The target is an L,D-transpeptidase from Hyphomicrobiales.

Target sequence: MLFGNAGAQQHAALNQTKQQKPAEQTWPQDAELKGNYPRGAIVINIAERRLYYSLGDGKALVYRVAVGKQGFGWTGQSWVSAMTKNPTWYPTARMQAEGAPRVVAPGPNNPLGPRALYLGWSEYRIHGTNAPHTIGSASSSGCFRMLNADVTDLFERVAIGAPVYVVQ

Starting minibinder sequence: DLEEAKKKGLKLLKKLNGEDTQMAFKDENGKIYKFKLSNPDGKKWTEKEMEEILKKAVKEAEQ

Predicted complex (target, then binder):
């Protein structure tokens, strides 16, 4: 039995297969990454709305990322301080006052999606989404969001403590 | 310094208590301390257990 890296296929056996209505374009893609970043680093380019995972020697894998308001204007260096599978979401008190529940269990309605990577000691995170239509564009909320399949793929590649660079 | 990094690490551990997570924290000199809280049963750690986890990570990093 030959399983591929079938990001679009969680139901393997059926090879009828072109249920991939989604995009002709899949992520991650091979890309060049200027700047001489070490292998394993994450580079988020705010202007491009792209996230690169460095393979070293100017090569990378690239993903789309949605950048919230708090992400615009911030550049700097950090590191992956935590990596959490199937995170629970605890809305802030302000969000709860606006109608959010006190807690959202892991699952398809969770706005963090299936994976979260925390950046340094800040509140910034790279995480999945329950609103995939916002990926690849500037959007209003706080963090760096990715399609759930993409963040799951990234999560399997990233080592805890990896350097993170946020550039414009 | 190291004590400040441990304090911040403990704060993050408390935030992620009960989650299936890996963590790394960094001191003022850029040294990285790594540990894993793999917690598939949703077990929450006591404060004492979290302090022991941090102490172990620091010892391993100083090797």
């Amino acid at each position: 039995m030959l399983f591929g890296n079938a990001g679009a296929q969680q139901h393997a056996a059926l090879n009828q297969t072109k249920q991939q209505k989604p995009a002709e374009q899949t992520w991650p893609q091979d890309a060049e990454l200027k700047g001489n970043y070490p292998r394993g680093a994450i580079v988020i380019n705010i202007a491009e709305r792209r996230l690169y995972y460095s393979l070293g020697d100017g090569k990378a894998l690239v993903y789309r990322v949605a950048v919230g308001k708090q992400g615009f204007g911030w550049t700097g260096q950090s590191w992956v301080s935590a990596m959490t599978k199937n995170p629970t979401w605890y809305p802030t008190a302000r969000m709860q006052a606006e109608g959010a529940p006190r807690v959202v269990a892991p699952g398809p309605n969770n706005p963090l999606g299936p994976r979260a990577l925390y950046l340094g000691w800040s509140e910034y995170r790279i995480h999945g989404t329950n609103a995939p239509h916002t990926i690849g564009s500037a959007s209003s909320s706080g963090c760096f969001r990715m399609l759930n399949a993409d963040v799951t793929d990234l999560f399997e590649r990233v080592a805890i403590g990896a350097p993170v660079y946020v550039v414009q | 310094d190291l004590e400040e990094a441990k304090k911040k690490g403990l704060k993050l551990l408390k935030k992620l208590n009960g989650e299936d997570t890996q963590m790394a924290f960094k001191d003022e000199n850029g040294k990285i301390y790594k540990f894993k809280l793999s917690n598939p049963d949703g077990k929450k750690w006591t404060e004492k257990e979290m302090e022991e986890i941090l102490k172990k990570a620091v010892k391993e990093a100083e090797q």

All structures and binding outcomes described here were computed by a model, and none was measured.

## Variant 1: Ala24Arg

Ala24Arg had a strongly negative predicted effect relative to the starting design. Ala24, in the binder's first strand, had made hydrogen bonds through its backbone to target Trp79 and Ser81 while resting against target Ile160. With arginine there, the binder could not be placed reliably. The closely paired backbones probably left room for a methyl group but not for a long, charged side chain. The starting design remained the current lead.

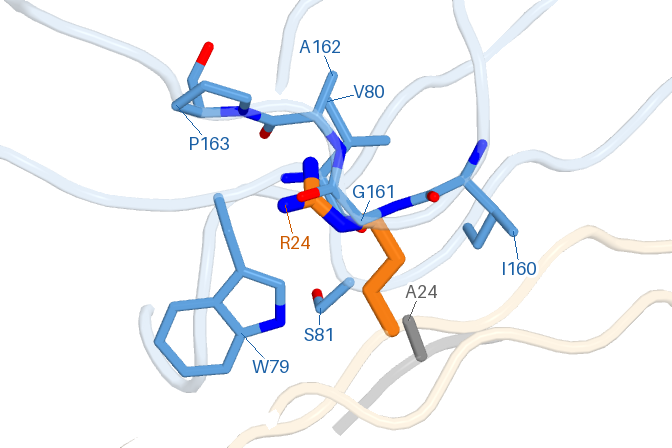
Ala24Arg laid onto the earlier pose, with the old side chain gray, the new one orange, and target residues including Trp79, Ser81 and Ile160 blue. These views use one predicted model apiece and draw its polar contacts as dashes; some don't hold up in repeat predictions, and the text doesn't count them.

## Variant 2: Glu19Arg

Predicted binding was reduced by Glu19Arg, and the swap was dropped. From the loop before the binder's first strand, the glutamate had leaned on target Thr84 and hydrogen-bonded to target Thr88, including its backbone. The variant had no dependable bound arrangement. Arginine is longer and its side chain donates hydrogen bonds where glutamate accepts them, so it may have been unable to serve the same partners.

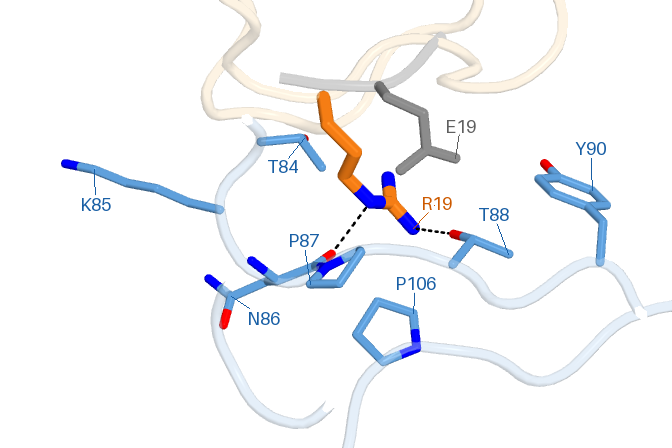
Glu19Arg beside the target stretch from Thr84 to Thr88.

## Variant 3: Lys8Arg

The Lys8Arg variant was superior by the score and became the current lead. Position 8, in the binder's first helix, lay against target Trp121 both before and after the swap. Arginine keeps the positive charge but ends in a flat guanidinium group, which can lie favorably on an aromatic ring. The gain plausibly came from a better version of an existing contact.

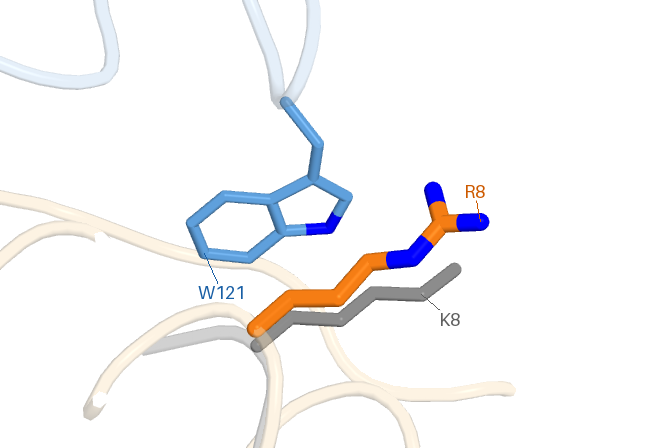
Lys8Arg next to target Trp121.

## Variant 4: Ala5Asp and Gln22His

Together, Ala5Asp and Gln22His sharply reduced predicted binding, and neither was kept. Binder position 5, in the first helix, only grazed target Trp121 in either form. In the first strand, His22 preserved the glutamine's backbone hydrogen bond with target Met83 and its contact with target Ile160.

The differences appeared elsewhere. Binder Lys15 came near the similarly charged target Arg125, and binder Thr21 lost its hydrogen bond to the target Met83 backbone and its packing against target Thr84. Charge repulsion may have contributed, but the loss could not be assigned to either swap.

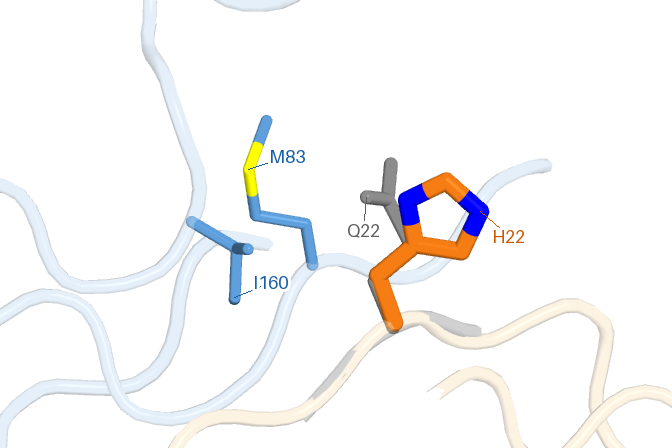
Gln22His with target Met83 and Ile160.

## Variant 5: Leu12Ile, Lys15Met and Phe25Asn

The combination of Leu12Ile, Lys15Met and Phe25Asn was far inferior by the score and was discarded. In the current lead's first helix, Leu12 touched target Ser81 and Trp121, and Lys15 formed a salt bridge with target Glu123. Binder Phe25 met the same tryptophan from the first strand.

No trustworthy complex emerged for the variant. Placing a beta-branched residue in the helix and a small polar one in the strand may have disrupted the nonpolar surface around target Trp121, although the three effects could not be separated.

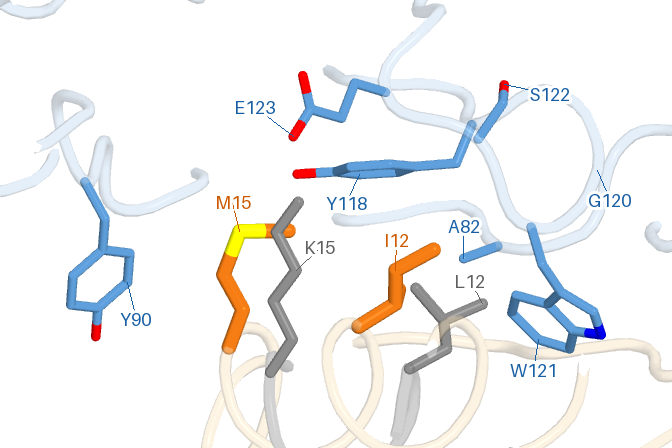
Leu12Ile and Lys15Met near target Tyr118, Trp121 and Glu123.

## Variant 6: Phe25Ser and Ile32Gln

The predicted effect of Phe25Ser with Ile32Gln was negative, so the current lead stood. Binder Ser25 still reached target Trp121. In the binder's second strand, Gln32 settled against target Gly161 and hydrogen-bonded to its backbone, where isoleucine had made only marginal contact. Binder Thr21 lost the same contacts as in variant 4. One reading is that the added hydrogen bond did not repay the replacement of two hydrophobic side chains with polar ones.

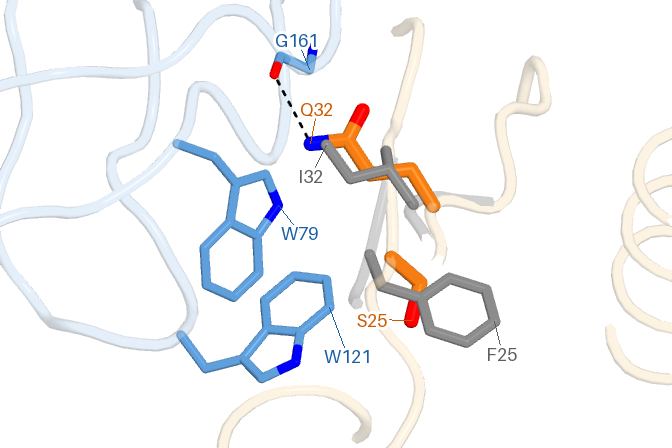
Ile32Gln and Phe25Ser with target Trp79, Trp121 and Gly161.

## Variant 7: Leu16Met and Phe25His

Pairing Leu16Met with Phe25His greatly reduced predicted binding, and both were set aside. Leu16, in the binder's first helix, had rested on target Tyr118, and methionine extended that contact to target Pro87, Leu112 and Ala116. Binder His25 stayed against target Trp121, but binder Leu12 came away from it.

Binder Glu19 also exchanged its contacts with target Thr84 and the Thr88 backbone for hydrogen bonds to target Lys85 and Asn86, while binder Lys44 reached target Tyr90. The new contacts thus seemed to reflect a shifted, less favorable fit. Either the longer methionine or the more polar histidine could have caused it.

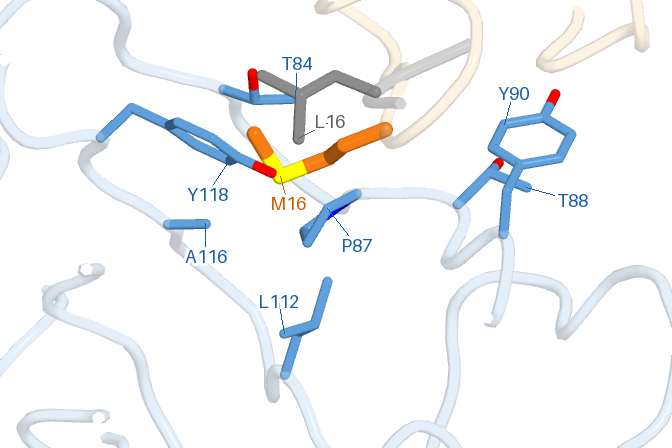
Leu16Met, with the old binder laid onto the new pose, among target Pro87, Leu112, Ala116 and Tyr118.

## Variant 8: Lys26Leu

Lys26Leu was inferior by the score and was not retained. Both side chains lay against target Trp79 from the binder's first strand, so the contacts did not explain the difference. Lysine can run its flexible carbon chain along an indole ring while keeping a positive charge nearby, which may have suited this tryptophan better than a short, branched hydrophobe.

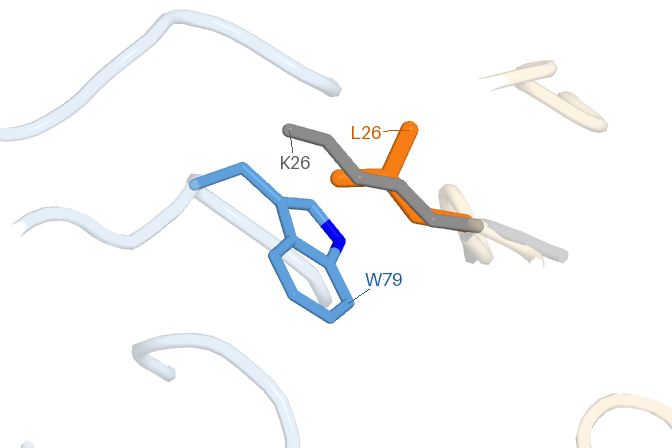
Lys26Leu alongside target Trp79.

## Variant 9: Gln22Glu

Made on the current lead, which still carried only Lys8Arg, Gln22Glu had a large negative predicted effect and was dropped. Binder Gln22 had paired its backbone with target Met83 and touched target Ile160, whereas the variant's position on the target was uncertain. Since the two side chains are nearly the same shape, charge was the likelier cause. The swap added an acid close to binder Glu19 and Asp20, possibly unsettling the segment that ran along the target.

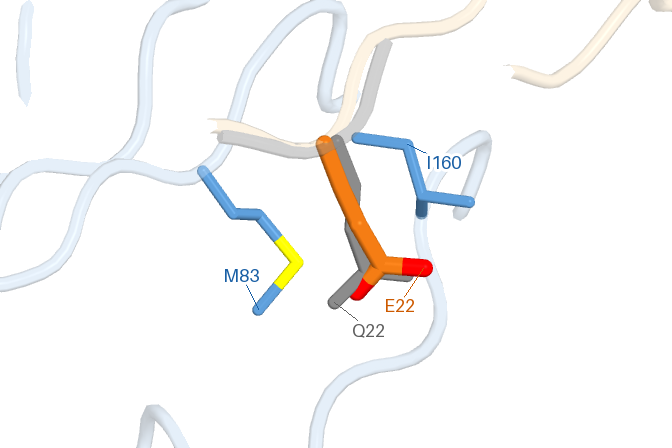
Gln22Glu near target Met83 and Ile160.

## Variant 10: Trp45Lys

With Trp45Lys, predicted binding was reduced, and the tryptophan stayed. This binder loop position had no persistent contact with the target in either form, yet the interface moved. Binder Asn17 gained a backbone hydrogen bond with target Thr88, binder Glu19 switched partners as in variant 7, and binder Leu12 left target Trp121. Trp45 may have supported the binder's own fold and so helped to position the residues facing the target.

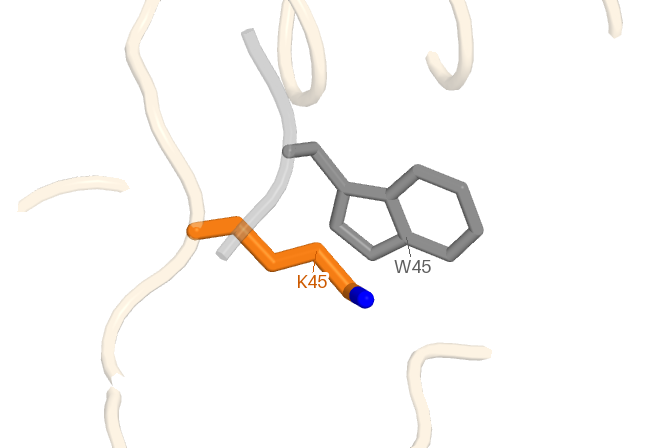
Trp45Lys, with no target residue close enough to be drawn.

## Variant 11: Arg8Val, Gly9Ile and Ile32Tyr

A variant carrying Arg8Val, Gly9Ile and Ile32Tyr proved markedly inferior by the score and went no further. Beforehand, binder Arg8 had lain on target Trp121, binder Gly9 had just brushed that ring, and binder Ile32 had skimmed target Gly161. Afterwards, no convincing placement was found. Losing the arginine was a plausible cost given variant 3, but adjacent beta-branched residues in the helix or the bulky tyrosine could also have mattered.

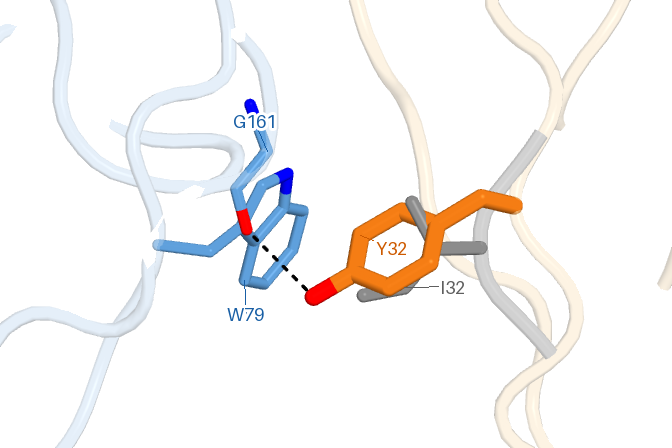
Ile32Tyr beside target Trp79 and Gly161.

## Variant 12: Leu13Ala and Glu19Gln

Leu13Ala and Glu19Gln improved predicted binding, and both joined Lys8Arg in the current lead. Binder position 13, in the first helix, made no lasting target contact before or after. Binder Gln19 kept the contact with target Thr84 and the hydrogen bond to the target Thr88 backbone, while the other hydrogen bond to that threonine gave way to packing. Glutamine retains glutamate's length and can still accept hydrogen bonds, and its neutrality may have suited these uncharged partners. The alanine could also have helped through the binder's fold.

Binder Thr21 lost the same contacts as in variants 4 and 6, which suggested that their loss alone did not explain those results.

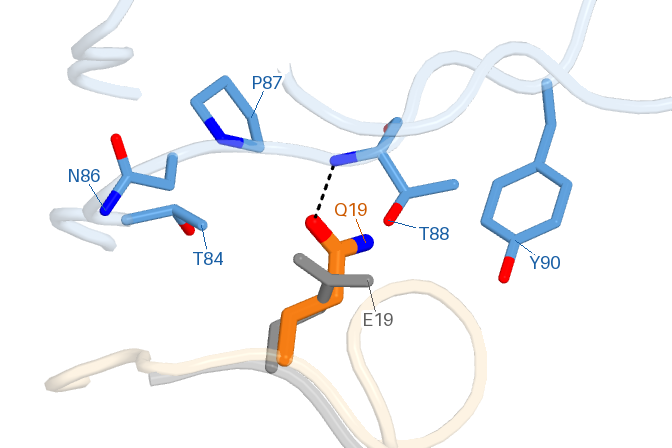
Glu19Gln with target Thr84, Pro87, Thr88 and Tyr90.

## Variant 13: Ala5Pro and Lys34Phe

For Ala5Pro with Lys34Phe, the predicted effect was negative, leaving the current lead in place. Binder Pro5 gave up alanine's faint contact with target Trp121, while Phe34, in the binder's second strand, sat against target Ile160 as lysine had. These small differences explained little. Proline may have disturbed the first helix because it lacks a backbone amide hydrogen, or the rigid phenyl ring may have fitted less well than lysine.

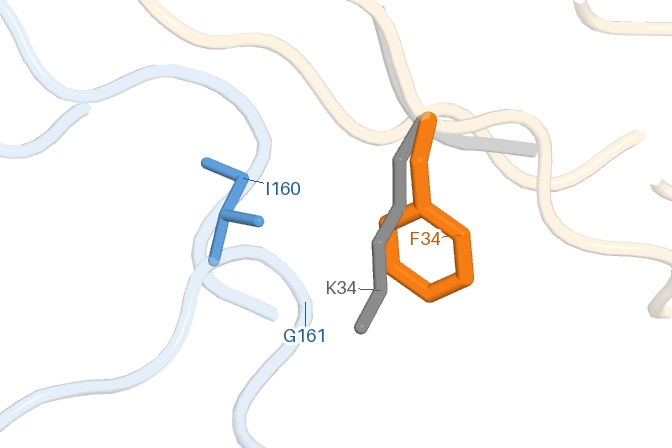
Lys34Phe next to target Ile160 and Gly161.

## Variant 14: Gln22Glu

Repeated on the current lead, Gln22Glu left predicted binding essentially unchanged and was not adopted. Binder Glu22 maintained both the backbone pairing with target Met83 and the contact with target Ile160.

The same swap had been very costly in variant 9, and only Leu13Ala and Glu19Gln distinguished the two backgrounds. A reasonable inference is that removing the charge at binder position 19 made an acid at position 22 tolerable.

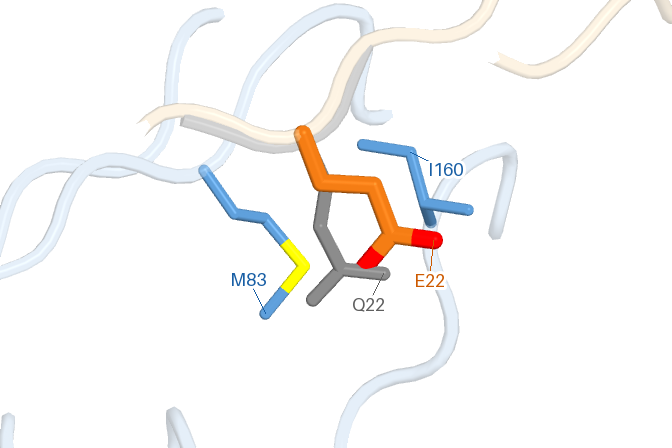
Gln22Glu shown with target Met83 and Ile160.

## Variant 15: Gln22Glu, Phe25Leu and Ile32Leu

Combining Gln22Glu, Phe25Leu and Ile32Leu had a positive predicted effect, and all three were carried into the current lead. Their partners stayed the same: binder Glu22 met target Met83 and Ile160, binder Leu25 met target Trp121, and binder Leu32 met target Gly161.

Because Gln22Glu alone had been neutral on this background, the gain probably involved one or both leucines. Unlike the asparagine, serine and histidine tried at position 25, leucine kept the site fully nonpolar. A subtle improvement in shape was possible, though the contacts did not reveal one.

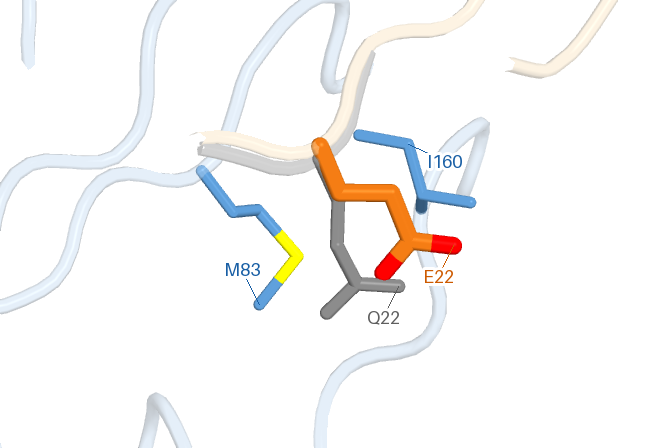
Gln22Glu beside target Met83 and Ile160.

## Variant 16: Ala24Val

Ala24Val reduced predicted binding, so alanine was kept. Valine preserved the backbone pairing with target Ser81 and the contact with target Ile160, and added packing against that serine. However, the binder's backbone hydrogen bond to target Trp79 disappeared. Together with variant 1, this suggested a tight site where even modest extra bulk hindered the strands from closing together.

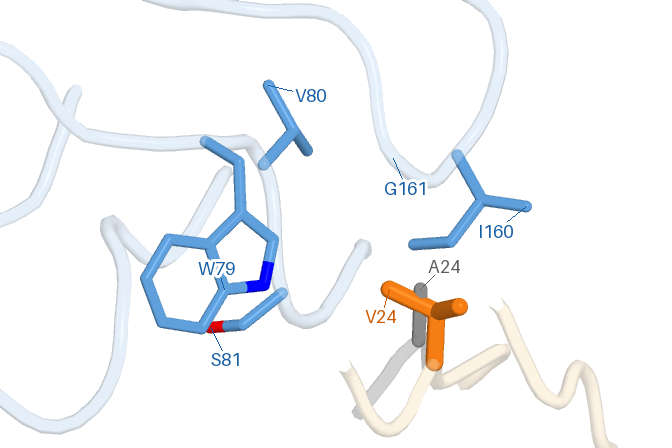
Ala24Val among target Trp79, Val80, Ser81 and Ile160.

## Variant 17: Leu12Val, Lys26Glu and Leu32Phe

By the score, Leu12Val, Lys26Glu and Leu32Phe made a much inferior variant, which was discarded. In the current lead, Leu12 only skirted target Ser81, Ala82, Tyr118 and Gly120, whereas valine contacted target Trp121. Binder Glu26 remained on target Trp79, and binder Phe32 reached that ring as well as target Gly161.

The added contacts gave no obvious reason for the loss. A negative charge beside the electron-rich face of target Trp79 may have been unfavorable, consistent with the preference for lysine in variant 8. Crowding by phenylalanine or weakening of the helix by valine could not be excluded.

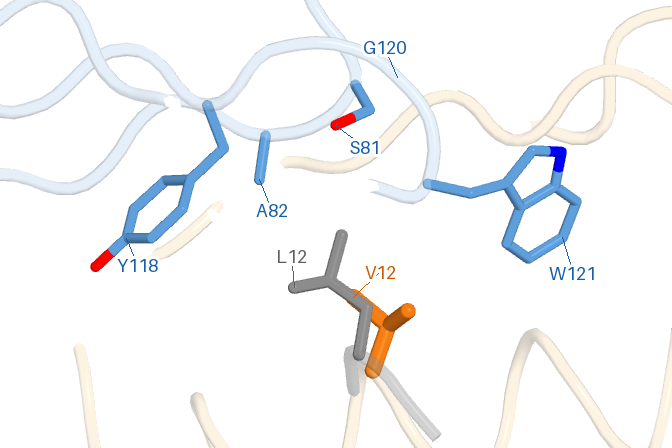
Leu12Val near target Ser81, Ala82, Tyr118 and Trp121.

## Variant 18: Lys15Glu

The predicted effect of Lys15Glu was roughly neutral, and the current lead kept its lysine. The swap removed the salt bridge from the binder's first helix to target Glu123, leaving only a glancing contact with target Ser122. That even a charge reversal was tolerated suggested the bridge contributed little, as is common for ion pairs exposed to water.

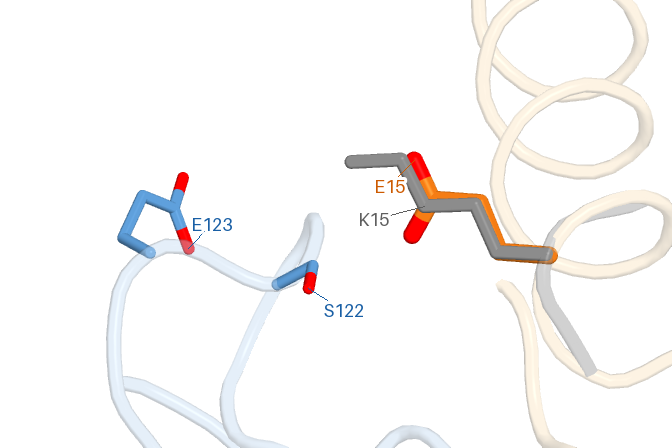
Lys15Glu with target Ser122 and Glu123.

## Variant 19: Asn29Lys

Asn29Lys was about level with the current lead by the score and was not taken forward. Neither residue at this binder loop position engaged the target consistently, so the extra length and charge probably had little to act on.

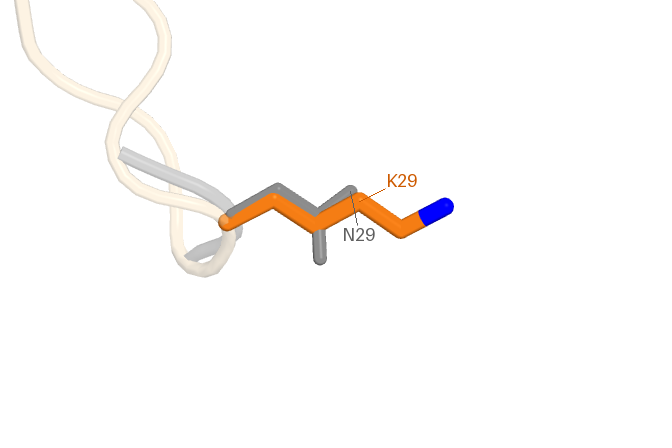
Asn29Lys, with no target residue near enough to appear.

## The resulting design

The best design overall was variant 15, carrying Lys8Arg, Leu13Ala, Glu19Gln, Gln22Glu, Phe25Leu and Ile32Leu. It was far superior to the starting design by the score, and its interface was predicted with confidence.

Final sequence: DLEEAKKRGLKLAKKLNGQDTEMALKDENGKLYKFKLSNPDGKKWTEKEMEEILKKAVKEAEQ

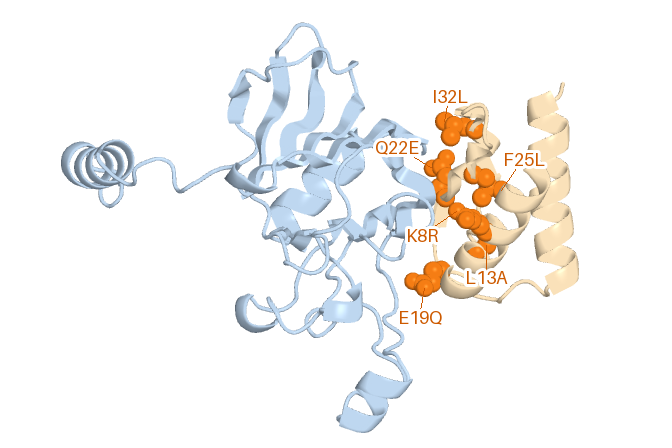
The whole final complex, with the target pale blue, the binder pale orange, and side chains that differ from the start as orange spheres.

## What this target wants from a binder

The predictions favored a binder that paired its backbone with the target strand running from Trp79 to Lys85. Binder Asp20, Glu22 and Ala24 bonded to target Lys85, Met83 and Ser81, respectively, and position 24 did best with a small side chain. At binder position 19, the preferred designs had a neutral glutamine against target Thr84 and Thr88, although that swap was tested only alongside Leu13Ala.

Around this pairing, the predictions favored long, positively charged side chains on the two tryptophans: binder Arg8 on target Trp121 and binder Lys26 on target Trp79. The best design also placed leucines at positions 16, 25 and 32 against target Tyr118, Trp121 and Gly161, with its Met23 on target Ala82 and its Lys34 on target Ile160. Support for these choices was less direct, since they were changed only in combinations or, for Met23, not at all. Binder positions 15 and 29 tolerated the charge changes tried.

The predictions argued against extra bulk at binder position 24, arginine at 19, acids at 19 and 22 together, and replacing Lys26 or the noncontacting Trp45. Every variant with a polar residue at binder position 25 also fared worse, though always with other swaps present. Several variants gained contacts and still lost ground, so the modelled results favored conservative swaps that preserved the strand pairing over changes that simply touched more of the target.